# Shaping a nanobody to fit an ester cyclase

The target is an ester cyclase from Actinomycetes, or possibly one domain of it, and the binder is a nanobody.

Target sequence: MRGDASVQDANKALARYWFDEGWTRGNVGVADRVFAPGFLLDGEPVGPEGPRRSVRRRHAAFAGLTVEVGLQIAEGPWVATWFTTRATHVGEFAGIAPTGRTVTSEGVQLWRVEDGLVVEDRNVFDLWKVLSQLGATNRNG

Starting nanobody: QLQLVESGGGLVQAGGSMRLSCAASRNIRGYDIGWHRQAPGKQRELVAKINNFLTGYADSVKGRFTISRDNTKNTVYLQMNSLKVEDTAVYYCAAVHRQTFKLYWGQGTQVTVSS

The two are predicted to dock like this:
Amino acid sequence: MRGDASVQDANKALARYWFDEGWTRGNVGVADRVFAPGFLLDGEPVGPEGPRRSVRRRHAAFAGLTVEVGLQIAEGPWVATWFTTRATHVGEFAGIAPTGRTVTSEGVQLWRVEDGLVVEDRNVFDLWKVLSQLGATNRNG
Amino acid sequence: QLQLVESGGGLVQAGGSMRLSCAASRNIRGYDIGWHRQAPGKQRELVAKINNFLTGYADSVKGRFTISRDNTKNTVYLQMNSLKVEDTAVYYCAAVHRQTFKLYWGQGTQVTVSS
Repeated sequence: MRGDASVQDANKALARYWFDEGWTRGNVGVADRVFAPGFLLDGEPVGPEGPRRSVRRRHAAFAGLTVEVGLQIAEGPWVATWFTTRATHVGEFAGIAPTGRTVTSEGVQLWRVEDGLVVEDRNVFDLWKVLSQLGATNRNG
Repeated sequence: QLQLVESGGGLVQAGGSMRLSCAASRNIRGYDIGWHRQAPGKQRELVAKINNFLTGYADSVKGRFTISRDNTKNTVYLQMNSLKVEDTAVYYCAAVHRQTFKLYWGQGTQVTVSS
């Protein structure tokens, strides 16, 4: 039981490390230390390159991206992290030209961790909230 | 390429109910789905949304509209109860892919609420 709690604390720290280094700082080079070679994103085997692409894509469209970690819950190999984001829309996103608007969102990241590496990510991110703030529903088509 | 086809619209009296369907041409598990509407002379607005875990609603429809999905039929539904004249609009189903951010729209279905 004490070993399980220590593993759970390590899994929470791993998630916070990725939010800080990967998402907020854009340091995609750490992905190999966080994600397993067979890492699954919503069931798709993308490996560490998947998260690298996601961060690059986000930083290309959004400046000043910060991700704040809120509640974290862990059980066994699973860690869930409630997070919020803030960023400024400076590049094309979902077909929308830069608006200069500050957008916020929140989500929950659910990770499964094995041997200190993330093997699976299932997350809920409020993408419609972001798109609505950018005026995506005001477009024709 | 994802195709979305809405159905179930038509004429309904105020206070009535109607259920819209949005049939997708393929698996929708990787997509966030939303129902939008556009009333004459107004901008399109999101009225309901659904992802793998959560639903959300515009304040103007809370308690009256319910979004749901059947992944086995690749279909999303909008149950609309206690309809008001101001609910008159073309209703559009939309899907955005969580990883690529590609956004797809249906052709729309007209809902007309008569007093």

Residues are numbered sequentially along each chain, with no antibody numbering scheme. The target's site includes a strand from R122 to F125, the acidic D126, and a helix bearing the hydrophobic L127, W128 and L131. It also takes in the L41–D42 loop, a polar helix with S54, R57 and R58, and the tail around T137.

Every structure and binding effect described here is computed, not measured. Each mutant is made from the working design, meaning the best so far, and compared with it.

## The hydrophobic helix and its rim

Q: What is the expected affinity change for the L103V mutant?

A: A decrease. In CDR3, L103 rests against target W128. The shorter valine meets target A94 and L131 instead, and binder L46 also loses touch with W128. Leucine's shape seems to fit this spot better, and it stays.

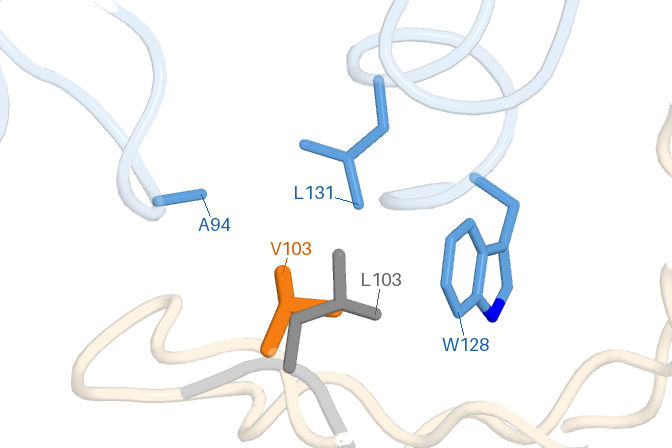
L103V beside target A94, W128 and L131, with the old side chain gray, the new one orange and target residues blue. These views use one predicted model apiece and draw its polar contacts as dashes; the text goes by what most predictions agree on, which may be fewer bonds.

Q: Should I expect K49R with R98K to boost binding?

A: No, expect no change. Arginine at CDR2 position 49 keeps the salt bridge to target D126, and lysine at CDR3 position 98 keeps the one to target D42. Binder D32 and N51 gain hydrogen bonds to the target backbone without evident benefit, so neither substitution is kept.

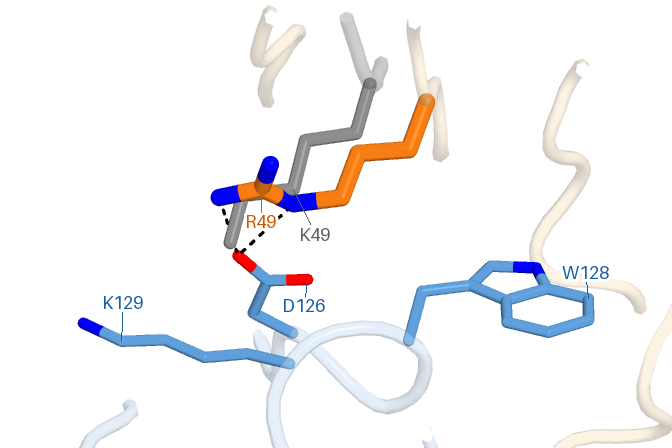
K49R with target D126, W128 and K129.

Q: Is the L103I mutant predicted to bind more tightly than the working design?

A: No, less tightly. Isoleucine trades contact with target W128 for L131. It is as large as leucine but, like valine, branches next to the backbone, which suggests that hydrophobicity alone is not enough here. L103 remains.

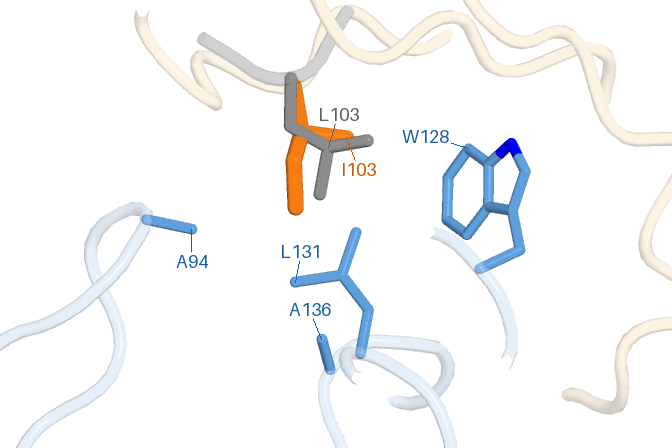
L103I among target A94, W128, L131 and A136.

Q: How is affinity expected to change with G34M?

A: It falls sharply. In CDR1, G34 only grazes target W128, and with methionine there the nanobody cannot be placed reliably on the target. Glycine may leave room that a long side chain would crowd, and it is retained.

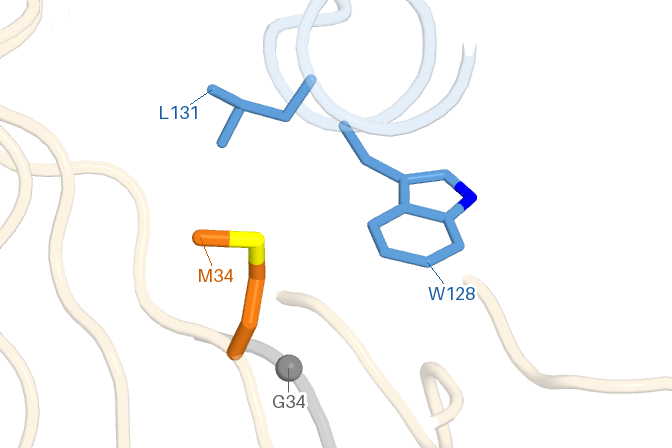
G34M near target W128 and L131.

Q: Is F53V with R98S likely to strengthen binding?

A: No, it should stay about level. Valine at CDR2 position 53 touches target V124 as phenylalanine does. Serine at 98 gives up the salt bridge to target D42 and just brushes target L127, which binder D32 now contacts. The bridge looks dispensable, unless other changes offset its loss. The pair is set aside.

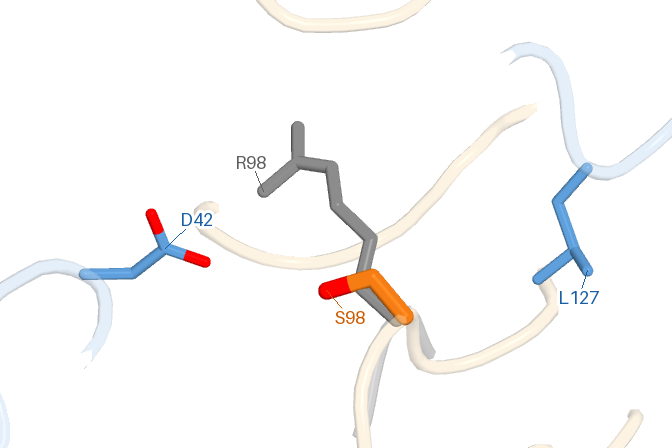
R98S with target D42 and L127.

Q: Does the K49H mutant bind more tightly in the predictions?

A: No, just as tightly. Histidine replaces the salt bridge to target D126 with a hydrogen bond and still lies against target W128. A polar partner for the aspartate may be sufficient, but with nothing gained, K49 stays.

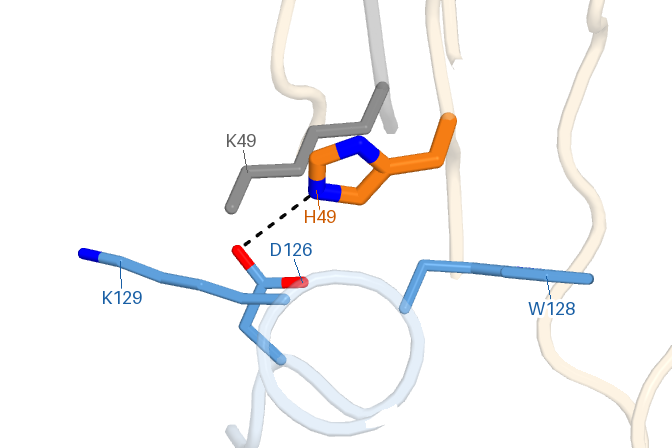
K49H beside target D126, W128 and K129.

## The strand and the adjoining helix

Q: What affinity change should D32N bring?

A: A predicted increase. In CDR1, D32 skims target F125, L127 and W128. Asparagine hydrogen-bonds to the F125 backbone and settles against W128. The amide offers a hydrogen-bond donor at nearly the same size and removes a negative charge in the neighbourhood of target D126, either of which could help. D32N joins the working design.

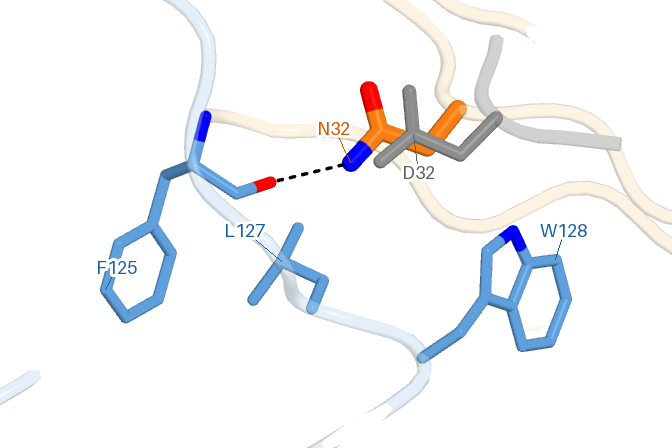
D32N with target F125, L127 and W128.

Q: Should I expect a boost from N52Y with L54V?

A: Yes, a boost is likely. Tyrosine at CDR2 position 52 preserves asparagine's hydrogen bond to target D42 and adds contact with target R122 and V124. Valine at 54 touches V124 as leucine does, while binder F53 loses that contact. The ring's broader coverage of the strand is a plausible cause, though the two effects cannot be separated. Both substitutions are carried forward.

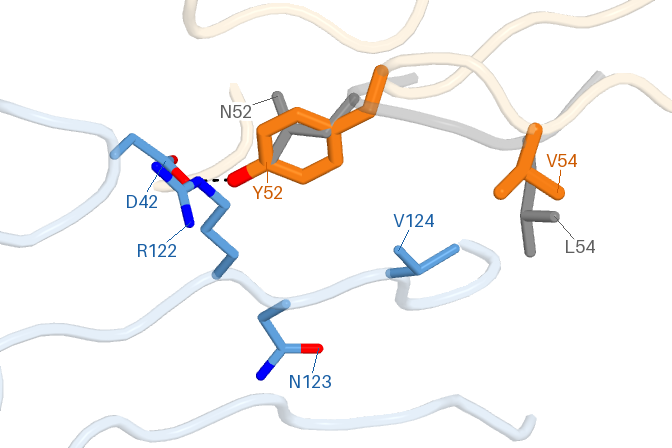
N52Y and L54V with target D42, R122, N123 and V124.

Q: Does V96I tighten the modelled binding?

A: No, it is about as tight as before. Either residue at this CDR3 position nestles against target L127, W128 and L131, so the extra carbon finds no new partner. Binder R44 picks up contact with target T137, but V96 is kept.

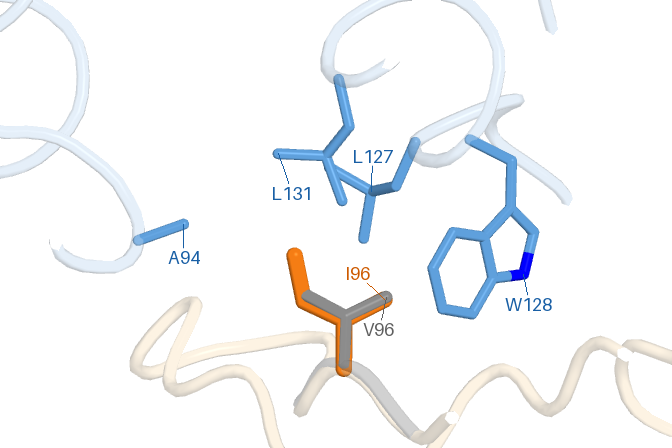
V96I among target A94, L127, W128 and L131.

## From the D42 loop across to W128

Q: What is the expected affinity change for Q99L with L103W?

A: A large decrease. In CDR3, Q99 touches target L41, hydrogen-bonds to target S54 and has a backbone hydrogen bond with target R57. Binder L103 by now contacts both target W128 and L131. The mutant yields no trustworthy bound structure, so lost polarity at 99 and added bulk at 103 are both suspects. Neither is kept.

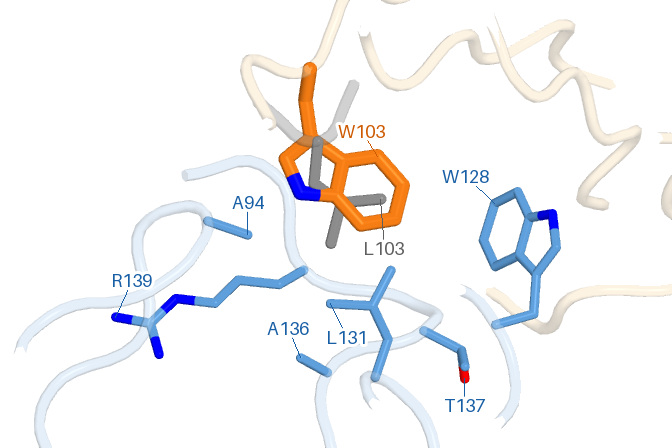
L103W with target residues including W128, L131 and R139.

Q: Should G30N improve binding?

A: No, expect much the same. This CDR1 glycine has no lasting contact with the target, and asparagine reaches target D42 and E44 only faintly, probably too little to matter. G30 stays.

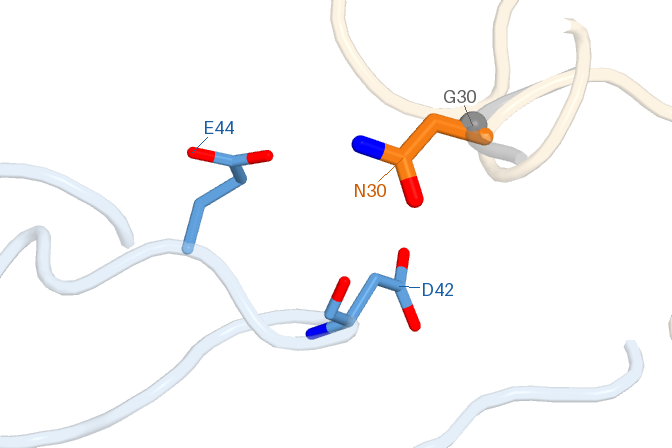
G30N near target D42 and E44.

Q: Is the R29S mutant computed to hold the target more tightly?

A: No, about equally. Neither arginine nor serine at this CDR1 position engages the target consistently, which may be why losing the charge goes unnoticed. The working design keeps R29.

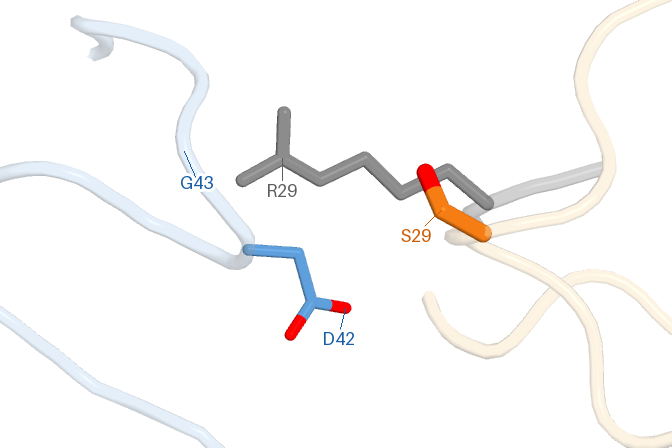
R29S with target D42 and G43.

Q: What happens to predicted affinity with N32W and Y52L?

A: It drops steeply. Tryptophan at 32 presses against target V124, F125 and L127 but loses the hydrogen bond to the F125 backbone. Leucine at 52 touches target D42 without being able to hydrogen-bond to it, and leaves target R122 and V124, although binder F53 now meets R122. Hydrophobic contact seems a poor replacement at one or both positions, and both substitutions are discarded.

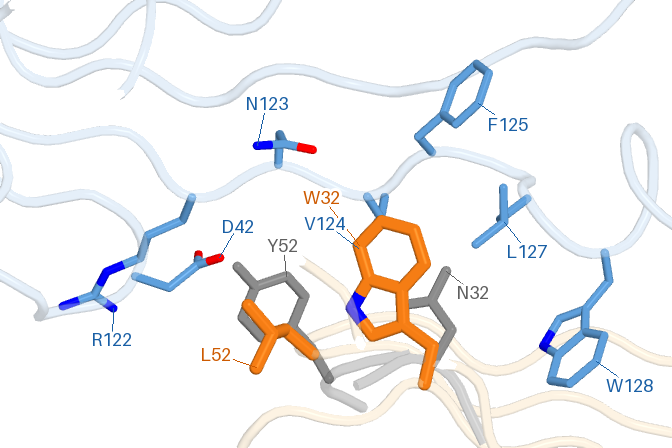
Y52L and N32W with target residues including D42, R122, V124 and F125.

Q: Should I expect R29N with L103W to boost binding?

A: No, expect a large decline. Asparagine at 29 scarcely reaches target D42. Tryptophan at 103 retains target W128 and L131 and adds R139, yet binder N32, H36 and Y52 lose their respective contacts with target F125, T137 and V124. Since position 29 tolerates serine, the likelier explanation is that the bulky ring shifts the nanobody, though L103W is not tested alone. The pair is dropped.

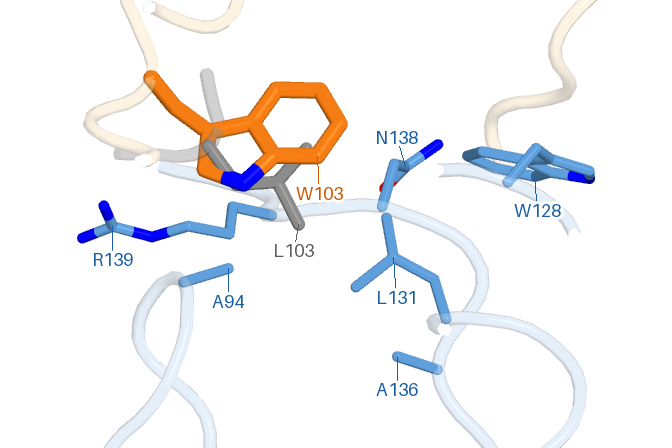
L103W amid target residues including W128, L131, N138 and R139.

## The polar helix and the D42 loop

Q: Is the mutant with R29E and Q99H predicted to bind more tightly?

A: No, just as tightly. Position 29 still makes no stable contact. Histidine at 99 keeps its contacts with target L41 and R57 but hydrogen-bonds to target D42 in place of S54. Binder N32 loses its bond to target F125, so that bond may not be asparagine's whole benefit. Neither substitution is adopted.

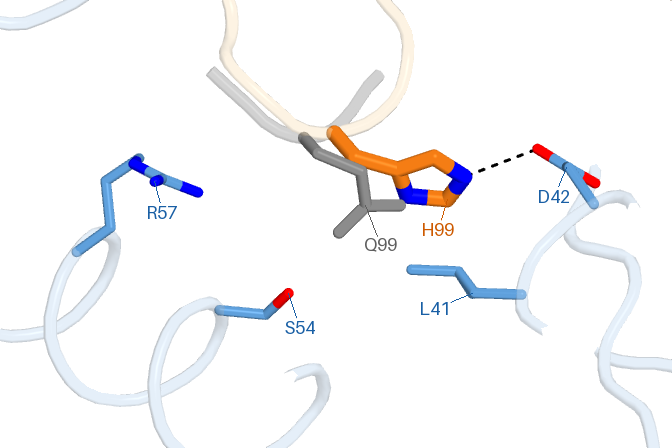
Q99H with target L41, D42, S54 and R57.

Q: What affinity change is expected from Y52T with A95F?

A: A large decrease. Threonine at 52 hardly reaches target D42, forfeiting tyrosine's hydrogen bond and strand contacts. Phenylalanine at CDR3 position 95 only skims target W128, as alanine does, and binder L103 loses target L131. The missing tyrosine, the added bulk or both could be responsible, and neither substitution is kept.

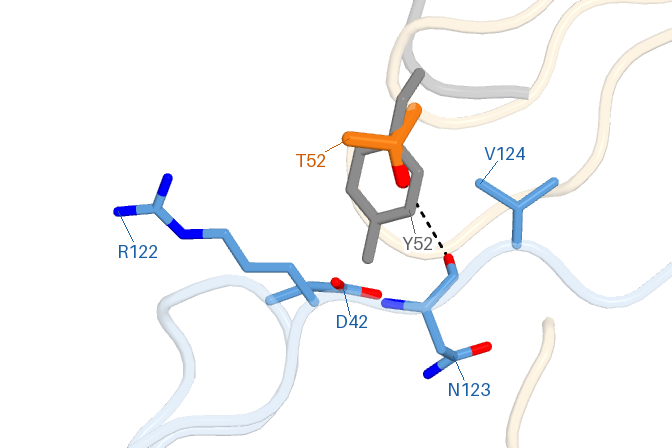
Y52T beside target D42, R122, N123 and V124.

Q: Should I expect Q99D with F101H to strengthen binding?

A: Yes, a gain is likely. Aspartate at 99 keeps glutamine's contacts and adds a salt bridge to target R57. At CDR3 position 101, histidine still lies against target F93 and L127, but exchanges phenylalanine's contact with R57 for a hydrogen bond to target R58. Binder Y52 also gains a hydrogen bond to the backbone of target N123. Both new side chains plausibly suit this positively charged patch, and they are carried forward with the credit undivided.

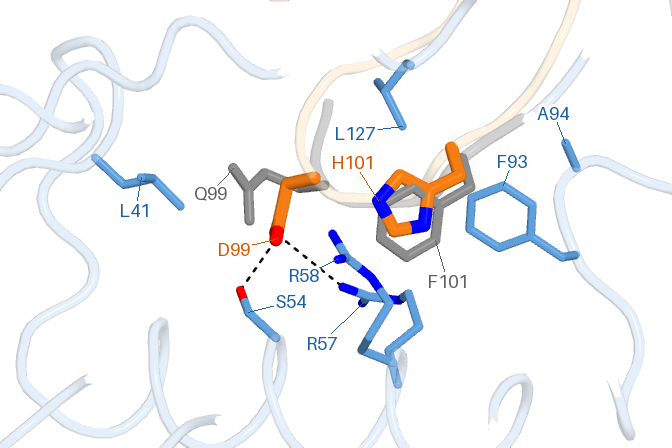
F101H and Q99D with target residues including S54, R57, R58 and F93.

## The interface as a whole

The best design combines D32N, N52Y, L54V, Q99D and F101H, and is predicted to bind far better than the starting nanobody.

Final nanobody: QLQLVESGGGLVQAGGSMRLSCAASRNIRGYNIGWHRQAPGKQRELVAKINYFVTGYADSVKGRFTISRDNTKNTVYLQMNSLKVEDTAVYYCAAVHRDTHKLYWGQGTQVTVSS

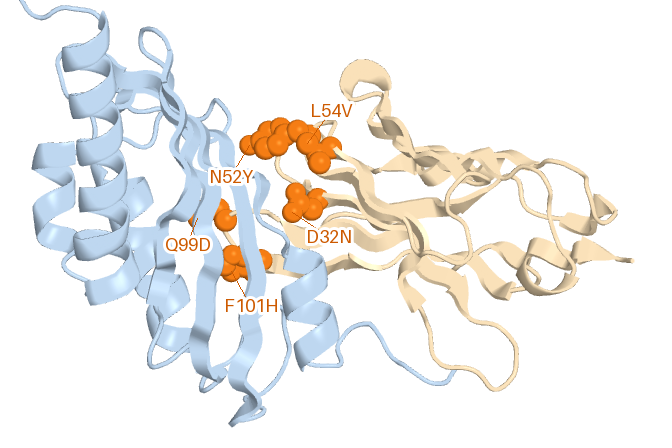
The final complex, with the target pale blue, the binder pale orange and the side chains that differ from the start as orange spheres.

The predictions favor a close fit around target W128, supplied by binder H36, L46, K49, A94, V96 and L103. Leucine is preferred at 103, valine or isoleucine serves at 96, and lysine, arginine or histidine at 49 can partner target D126.

Along the target strand, they favor a small neutral amide at binder position 32 and a tyrosine at 52 that also reaches target D42, accompanied by valine at 54. Facing target R57 and R58, they favor an acid at 99 together with a polar ring at 101. Binder positions 29, 30, 53 and 98 appear more forgiving.

They disfavor methionine at 34 and valine or isoleucine at 103. On the less direct evidence of paired substitutions, they also argue against large aromatics at 32, 95 or 103, leucine at 99, and giving up the tyrosine at 52.